The target is a DUF5615 domain-containing protein.

Target sequence: MTPRVILDENVSLRVADRLRALGYDVLAIVQHPARGMNDTAVFELVNDGPGVLITRDAHFTNPVRFPVDKTAGIIYLTHGNLRSLDEVRLVEQFLTAHPPETFKGRLVSLSPSGARIR

Starting minibinder sequence: PSVEETLRMMDDFLDRFWEFIEDLAAKIRDGYARGILSDEELKEYIEMMDKIPAVYFYHEGEEEEFARRN

The predicted pose of the binder on its target:
Amino acid sequence: MTPRVILDENVSLRVADRLRALGYDVLAIVQHPARGMNDTAVFELVNDGPGVLITRDAHFTNPVRFPVDKTAGIIYLTHGNLRSLDEVRLVEQFLTAHPPETFKGRLVSLSPSGARIR
Amino acid sequence: PSVEETLRMMDDFLDRFWEFIEDLAAKIRDGYARGILSDEELKEYIEMMDKIPAVYFYHEGEEEEFARRN
């Protein structure tokens, strides 16, 4: 029932570890056999599932190129100079407060100062 | 206007602007799917749209930081 969570190359593997410990099915792109997949290929994985994408790449917020409506959600980590432990805390706290069904098909901007679900 | 009023005005602007962007994007995608836009025109719109989110999310973050400090 819970969608797969896909982490792009720039999201800490500590996020992957923590989400797996919480019971999520996580695919970290850096651990995928075809590492270095372009953004289009990553989005196809997210759209096909549907999955939740967690990304630090602003290109994934482009609504012409990456329409969010058929995904399980795109979480964009803004201002992404966080240390890995801070990134883990941010993502875990958001998902604990907002189960994936509450942001399905929506773009989330997420930073230490707050979250906005579109 | 007070700090609270200023933050509410900015928040409303950010929401309305993003709604406009999403609506425009949907129209661009529909125009391409219907054959009205060429591949080249779509690429130009994609390039334009790549520039807008960076500015938008920068200002969203500044609004949130201002609210947190005040």

All structures and binding outcomes here are computed predictions, not measurements.

The first step mutates the binder from D to I at position 50, in helix 2, where the aspartate hydrogen-bonds to the target's loop residue N62. When this mutation is introduced, the predicted complex is far weaker, and the starting design remains the baseline, the best design so far. The variant cannot be placed on the target with confidence. Isoleucine's side chain cannot hydrogen-bond, so N62 probably loses an important partner.

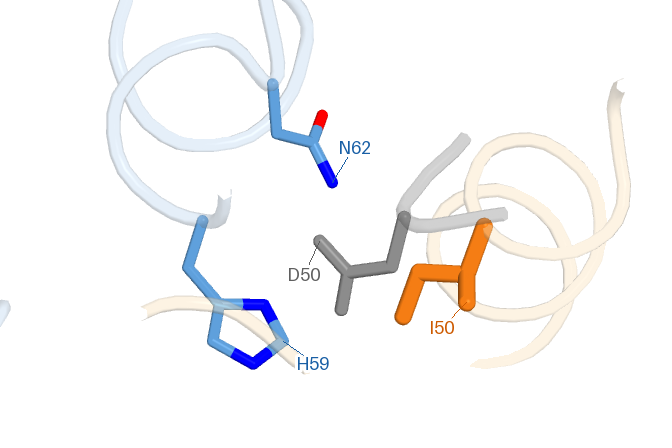
D to I at position 50, laid onto the earlier design's pose beside target H59 and N62, with the old side chain gray, the new one orange and target residues blue. Throughout, dashed lines are the polar contacts of just the one model drawn; only those that persist from model to model count as bonds in the text.

Next comes L to H at position 42, a helix 2 residue that only grazes target V64. In terms of predicted binding, this puts the binder on par with the baseline, which stays. Histidine makes just as little contact, suggesting that this position is too peripheral to matter much.

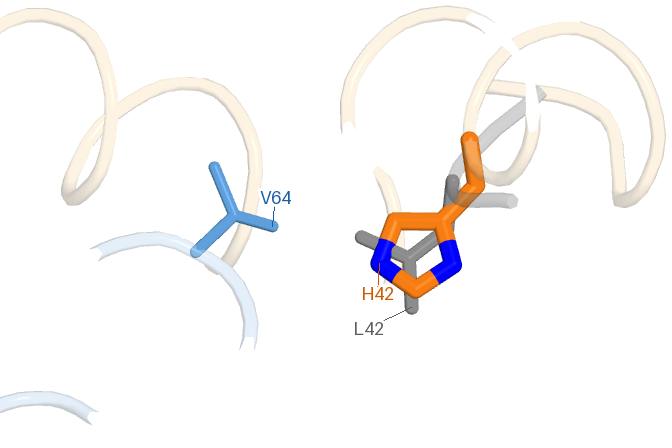
L to H at position 42, with target V64.

F to Y at position 57 alters a helix 2 ring that rests against target T61, Y76 and S109. Following this mutation, the binder is expected to bind less tightly. Tyrosine keeps those contacts and reaches target R118, but binder E63 loses its salt bridge to target R116 and binder E64 its hydrogen bond to target S113. Accommodating the added hydroxyl may disturb the later part of the helix.

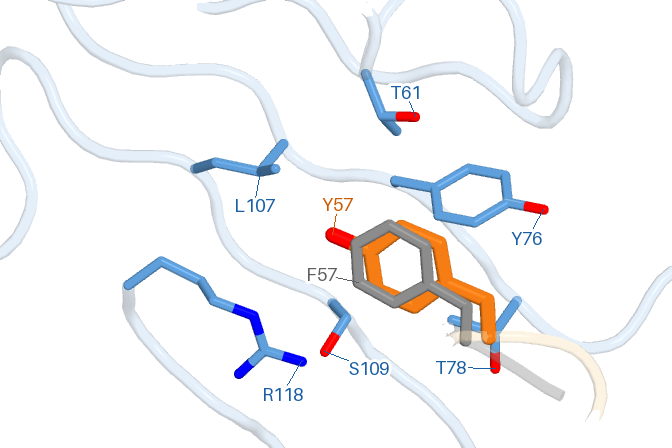
F to Y at position 57, with target residues including T61, Y76, S109 and R118.

In helix 1, W to Y at position 18 replaces an indole that lies against target L107 and R118. Modelled binding for this variant shows a loss relative to the baseline. Tyrosine touches only R118, the binder shifts, and binder I21 and P53 lose contact with target P63 and T61, respectively. The larger indole probably helps seat the binder by spanning both of its partners.

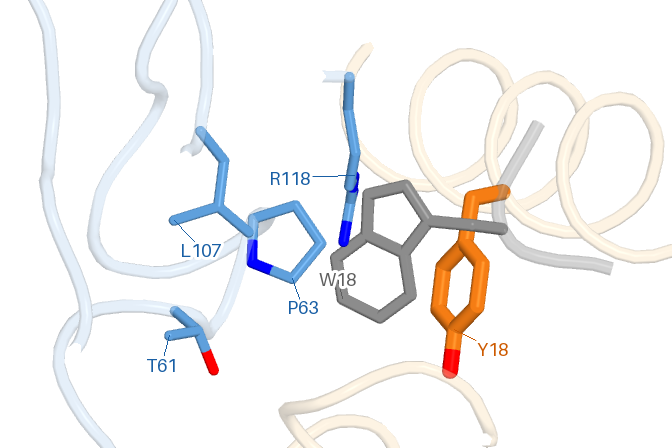
W to Y at position 18, with target T61, P63, L107 and R118.

F to L at position 57 returns to the ring beside target T61, Y76 and S109. The predicted effect on binding is unfavorable. Leucine still touches T61 and Y76 and makes a backbone hydrogen bond to S109, but the binder moves and its E60 loses contacts with target S109 and R116. As with tyrosine, the cost may lie in how neighboring residues are repositioned.

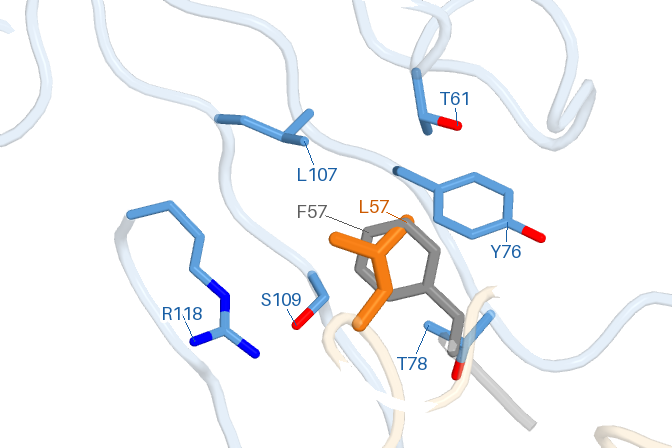
F to L at position 57, with target residues including T61, Y76 and S109.

The next mutation is E to Q at position 60. This helix 2 glutamate hydrogen-bonds to target S109, lies against R116 and forms salt bridges with both R116 and R118. With glutamine introduced, the modelled complex is weaker. The amide hydrogen-bonds to S109 and R118 but cannot form salt bridges. Since the shape hardly changes, the negative charge likely matters beside these arginines.

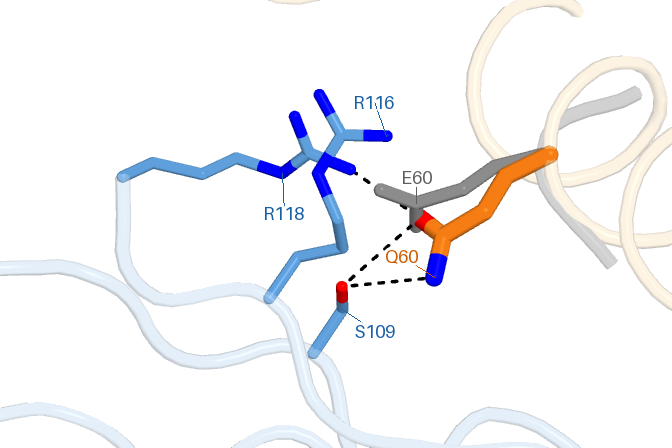
E to Q at position 60, with target S109, R116 and R118.

H to Y at position 59 changes a helix 2 residue of the binder that has no lasting contact with the target. For binding, this presumably makes the design superior, and it becomes the new baseline.

Tyrosine makes no steady contact either. Elsewhere, binder D11 gains a backbone hydrogen bond to target R116, while binder M49 gains one to target N62 and touches P63. Binder E60 loses its salt bridge to R116, and binder E64 its hydrogen bond to target S113. The benefit may be indirect, and the contacts do not clearly explain it.

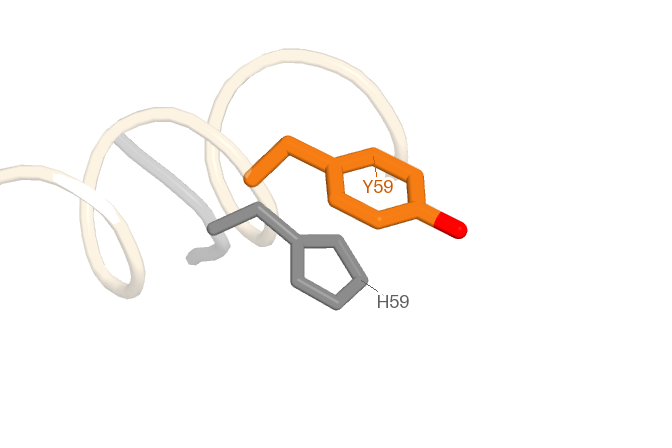
H to Y at position 59, with no target residue near enough to draw.

With Y59 carried forward, I to V at position 28 trims a helix 1 side chain that leans on target V64. After this mutation, the binder is expected to hold the target about as tightly, and the baseline is unchanged. Valine still reaches V64, so the extra carbon of isoleucine appears dispensable.

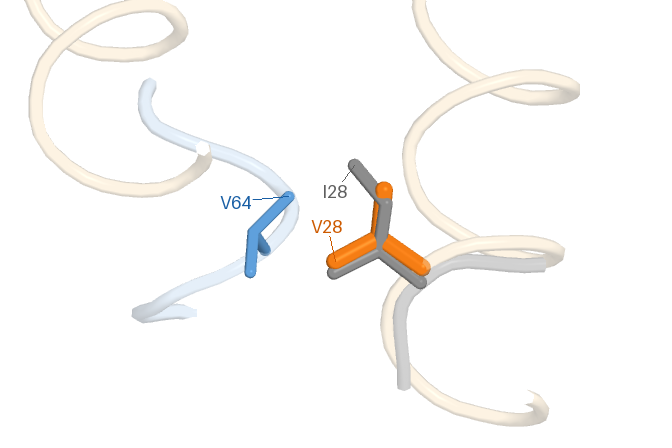
I to V at position 28, with target V64.

E to D at position 64 shortens a helix 2 residue that now rests against target S113. Examined for binding, the variant comes out as a predicted loss. Aspartate keeps that contact, and both it and binder E60 gain salt bridges to target R116. However, R116 loses its packing against binder L14 and its backbone hydrogen bond with binder D11. The new charge pairs may draw the arginine out of a more useful arrangement.

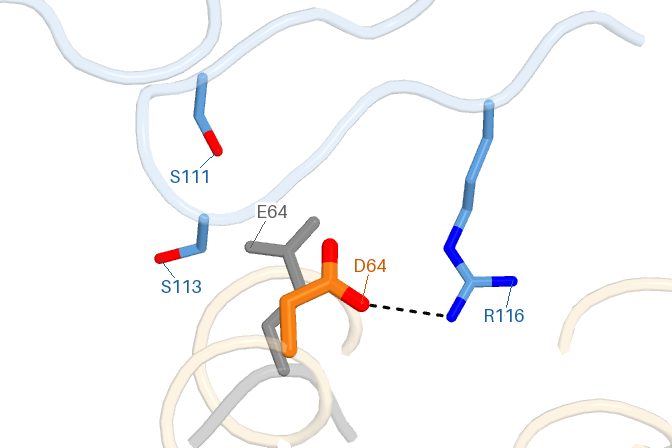
E to D at position 64, with target S111, S113 and R116.

L to E at position 14 changes that same helix 1 leucine, which lies against target R116. The computed effect on binding is strongly unfavorable. Glutamate forms a salt bridge with R116, but the packing disappears, as do binder Y56's hydrogen bond to R116 and binder M49's contacts with target N62 and P63. With several binder acids already around it, the arginine probably benefits more from a fitted nonpolar neighbor than from another charge.

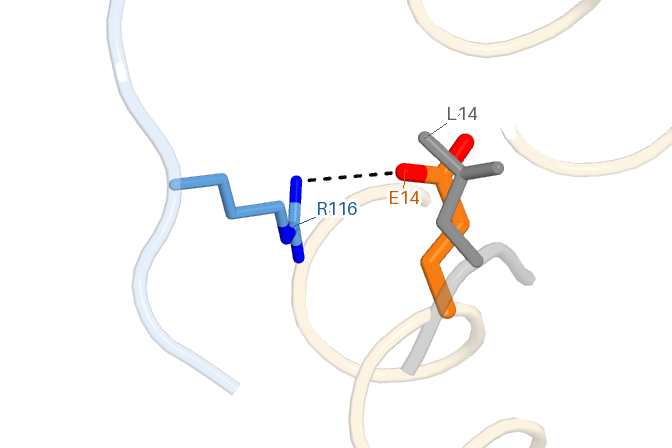
L to E at position 14, with target R116.

F to E at position 57 replaces the ring that, in this baseline, touches target T61, Y76, S109 and R118. When glutamate is introduced, the predicted complex is essentially no different, so phenylalanine stays. The new side chain touches only Y76, but also hydrogen-bonds to it, which may offset the lost packing. An aromatic ring is therefore not obligatory, although tyrosine and leucine both fared worse than phenylalanine in the starting design.

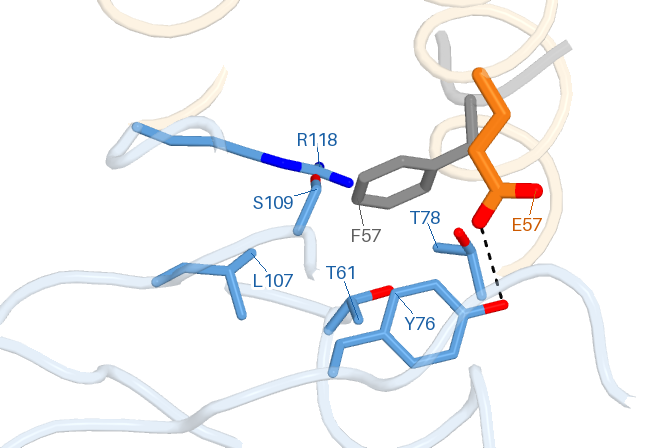
F to E at position 57, with target residues including T61, Y76, S109 and R118.

E to R at position 63 reverses the charge of a helix 2 residue that forms a salt bridge with target R116. In predicted binding, the variant is level with the baseline and is not adopted. The new arginine puts a positive charge near R116 at no apparent cost. Perhaps the original bridge contributes little because R116 has other acidic partners.

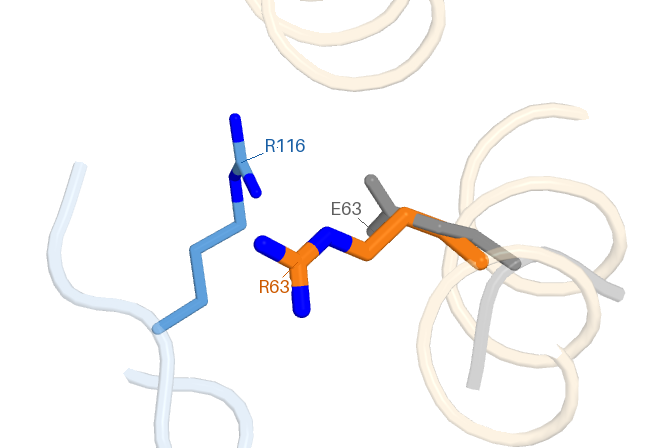
E to R at position 63, with target R116.

E to D at position 60 shortens the glutamate that now hydrogen-bonds to target S109, rests on R116 and pairs with R118. Following this mutation, the binder is predicted to bind less tightly. Aspartate keeps the S109 bond and forms salt bridges with both arginines, yet it no longer packs against R116, and binder Y56 loses its hydrogen bond to that residue. Taken with the glutamine result, this suggests that both charge and length matter.

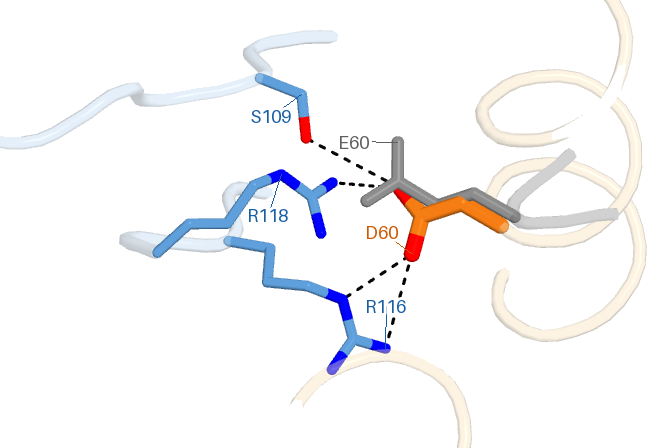
E to D at position 60, with target S109, R116 and R118.

L to Y at position 14 again replaces the leucine against target R116. The modelled result for binding is a loss relative to the baseline. Tyrosine finds no stable contact, and R116 loses its hydrogen bond with binder Y56 while gaining salt bridges with binder E60 and E64. Neither an acid nor a bulky ring reproduces leucine's packing, which suggests a need for a medium-sized aliphatic side chain.

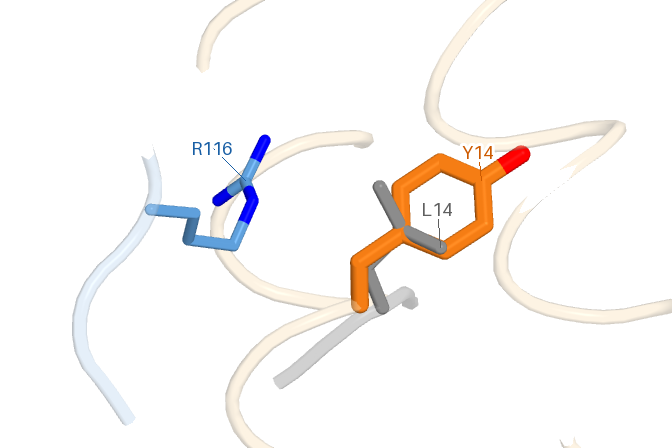
L to Y at position 14, with target R116.

E to V at position 22 changes a helix 1 residue that just brushes target V68. The expected effect on binding is neutral, and the baseline stands. Valine has no persistent target contact, and the glutamate probably had little to contribute.

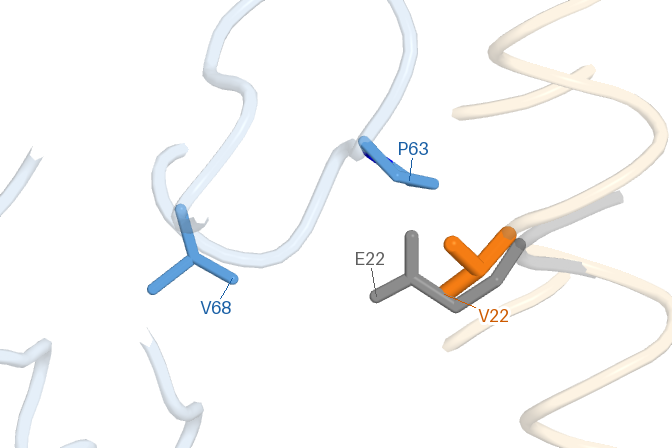
E to V at position 22, with target P63 and V68.

One turn along helix 1, A to I at position 25 enlarges a residue that sits against target P63 and V64. Once it is introduced, the computed complex is much weaker. No reliable binding arrangement emerges, so new contacts cannot be read. The helix probably passes so close to the target's loop that a methyl group fits but a larger, branched side chain does not.

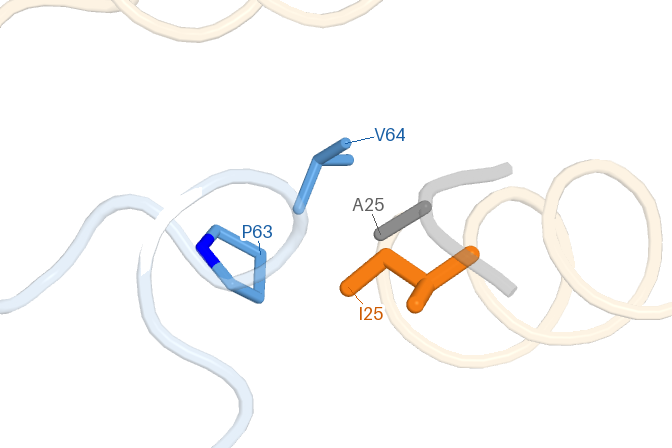
A to I at position 25, with target P63 and V64.

E to M at position 22 revisits the glutamate at the fringe of target V68. For binding, methionine presumably leaves the design on par with the baseline, which is retained. It does reach target P63, but without evident benefit. Together with valine, it suggests that this edge position is tolerant.

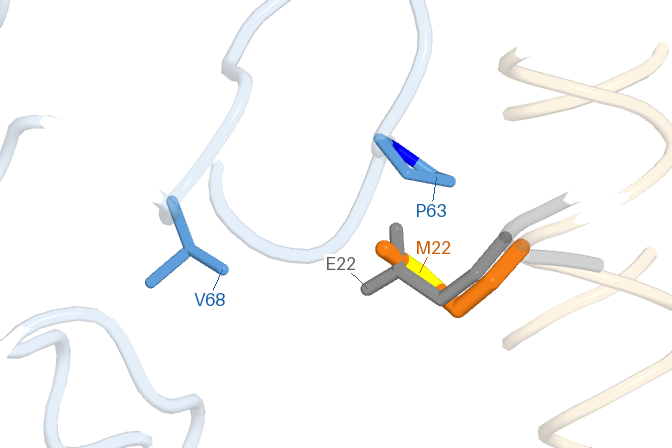
E to M at position 22, with target P63 and V68.

P to I at position 53 replaces a proline within helix 2 that touches target T61. Following this mutation, the binder is expected to bind more tightly, and the variant becomes the baseline. Isoleucine packs against both T61 and N62. Binder M49 now rests on N62, giving up its backbone hydrogen bond there and its contact with target P63. Better filling of this space may explain the gain, as may restoring the backbone NH that proline lacks, which could steady the helix.

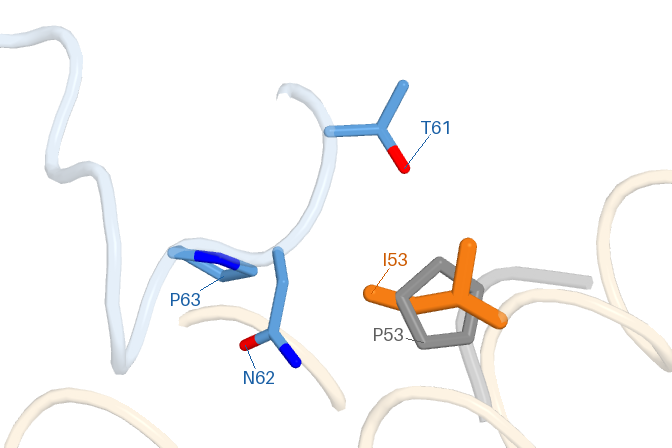
P to I at position 53, with target T61, N62 and P63.

The best design overall carries H to Y at position 59 and P to I at position 53. It is predicted to bind far better than the starting design, with a confidently modelled interface.

Final sequence: PSVEETLRMMDDFLDRFWEFIEDLAAKIRDGYARGILSDEELKEYIEMMDKIIAVYFYYEGEEEEFARRN

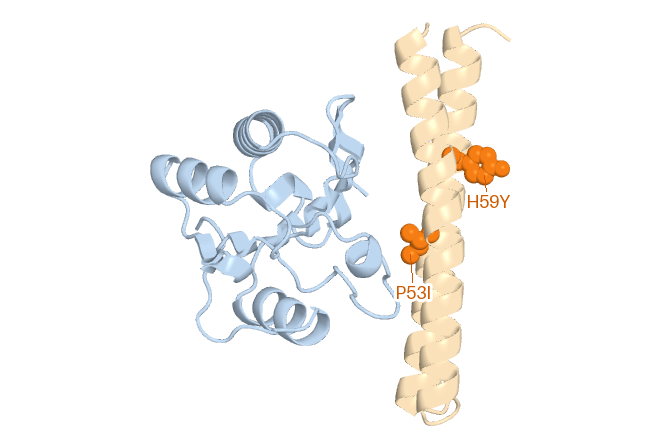
The final complex, with the target pale blue, the binder pale orange and side chains that differ from the start shown as orange spheres.

The predictions favor a binder that fits two regions of this target. Against the stretch from target T61 to V64, they favor a small residue at binder position 25, a hydrogen-bonding aspartate at 50 and isoleucine rather than proline at 53. Either isoleucine or valine serves at 28.

Around target L107, S109, R116 and R118, they favor tryptophan at binder position 18, leucine at 14 and glutamate at both 60 and 64. Phenylalanine suits position 57, with glutamate a comparable alternative, and tyrosine is preferred to histidine at 59 despite lying off the interface. Binder positions 22, 42 and 63 tolerate the replacements tried.

The changes to avoid, on these predictions, are added bulk at 25, loss of the polar group at 50, a smaller ring at 18, tyrosine or leucine at 57, and a neutral residue at 60. Trading packing around target R116 for extra salt bridges is also disfavored, whether by shortening the acids at 60 and 64 or by replacing the leucine at 14.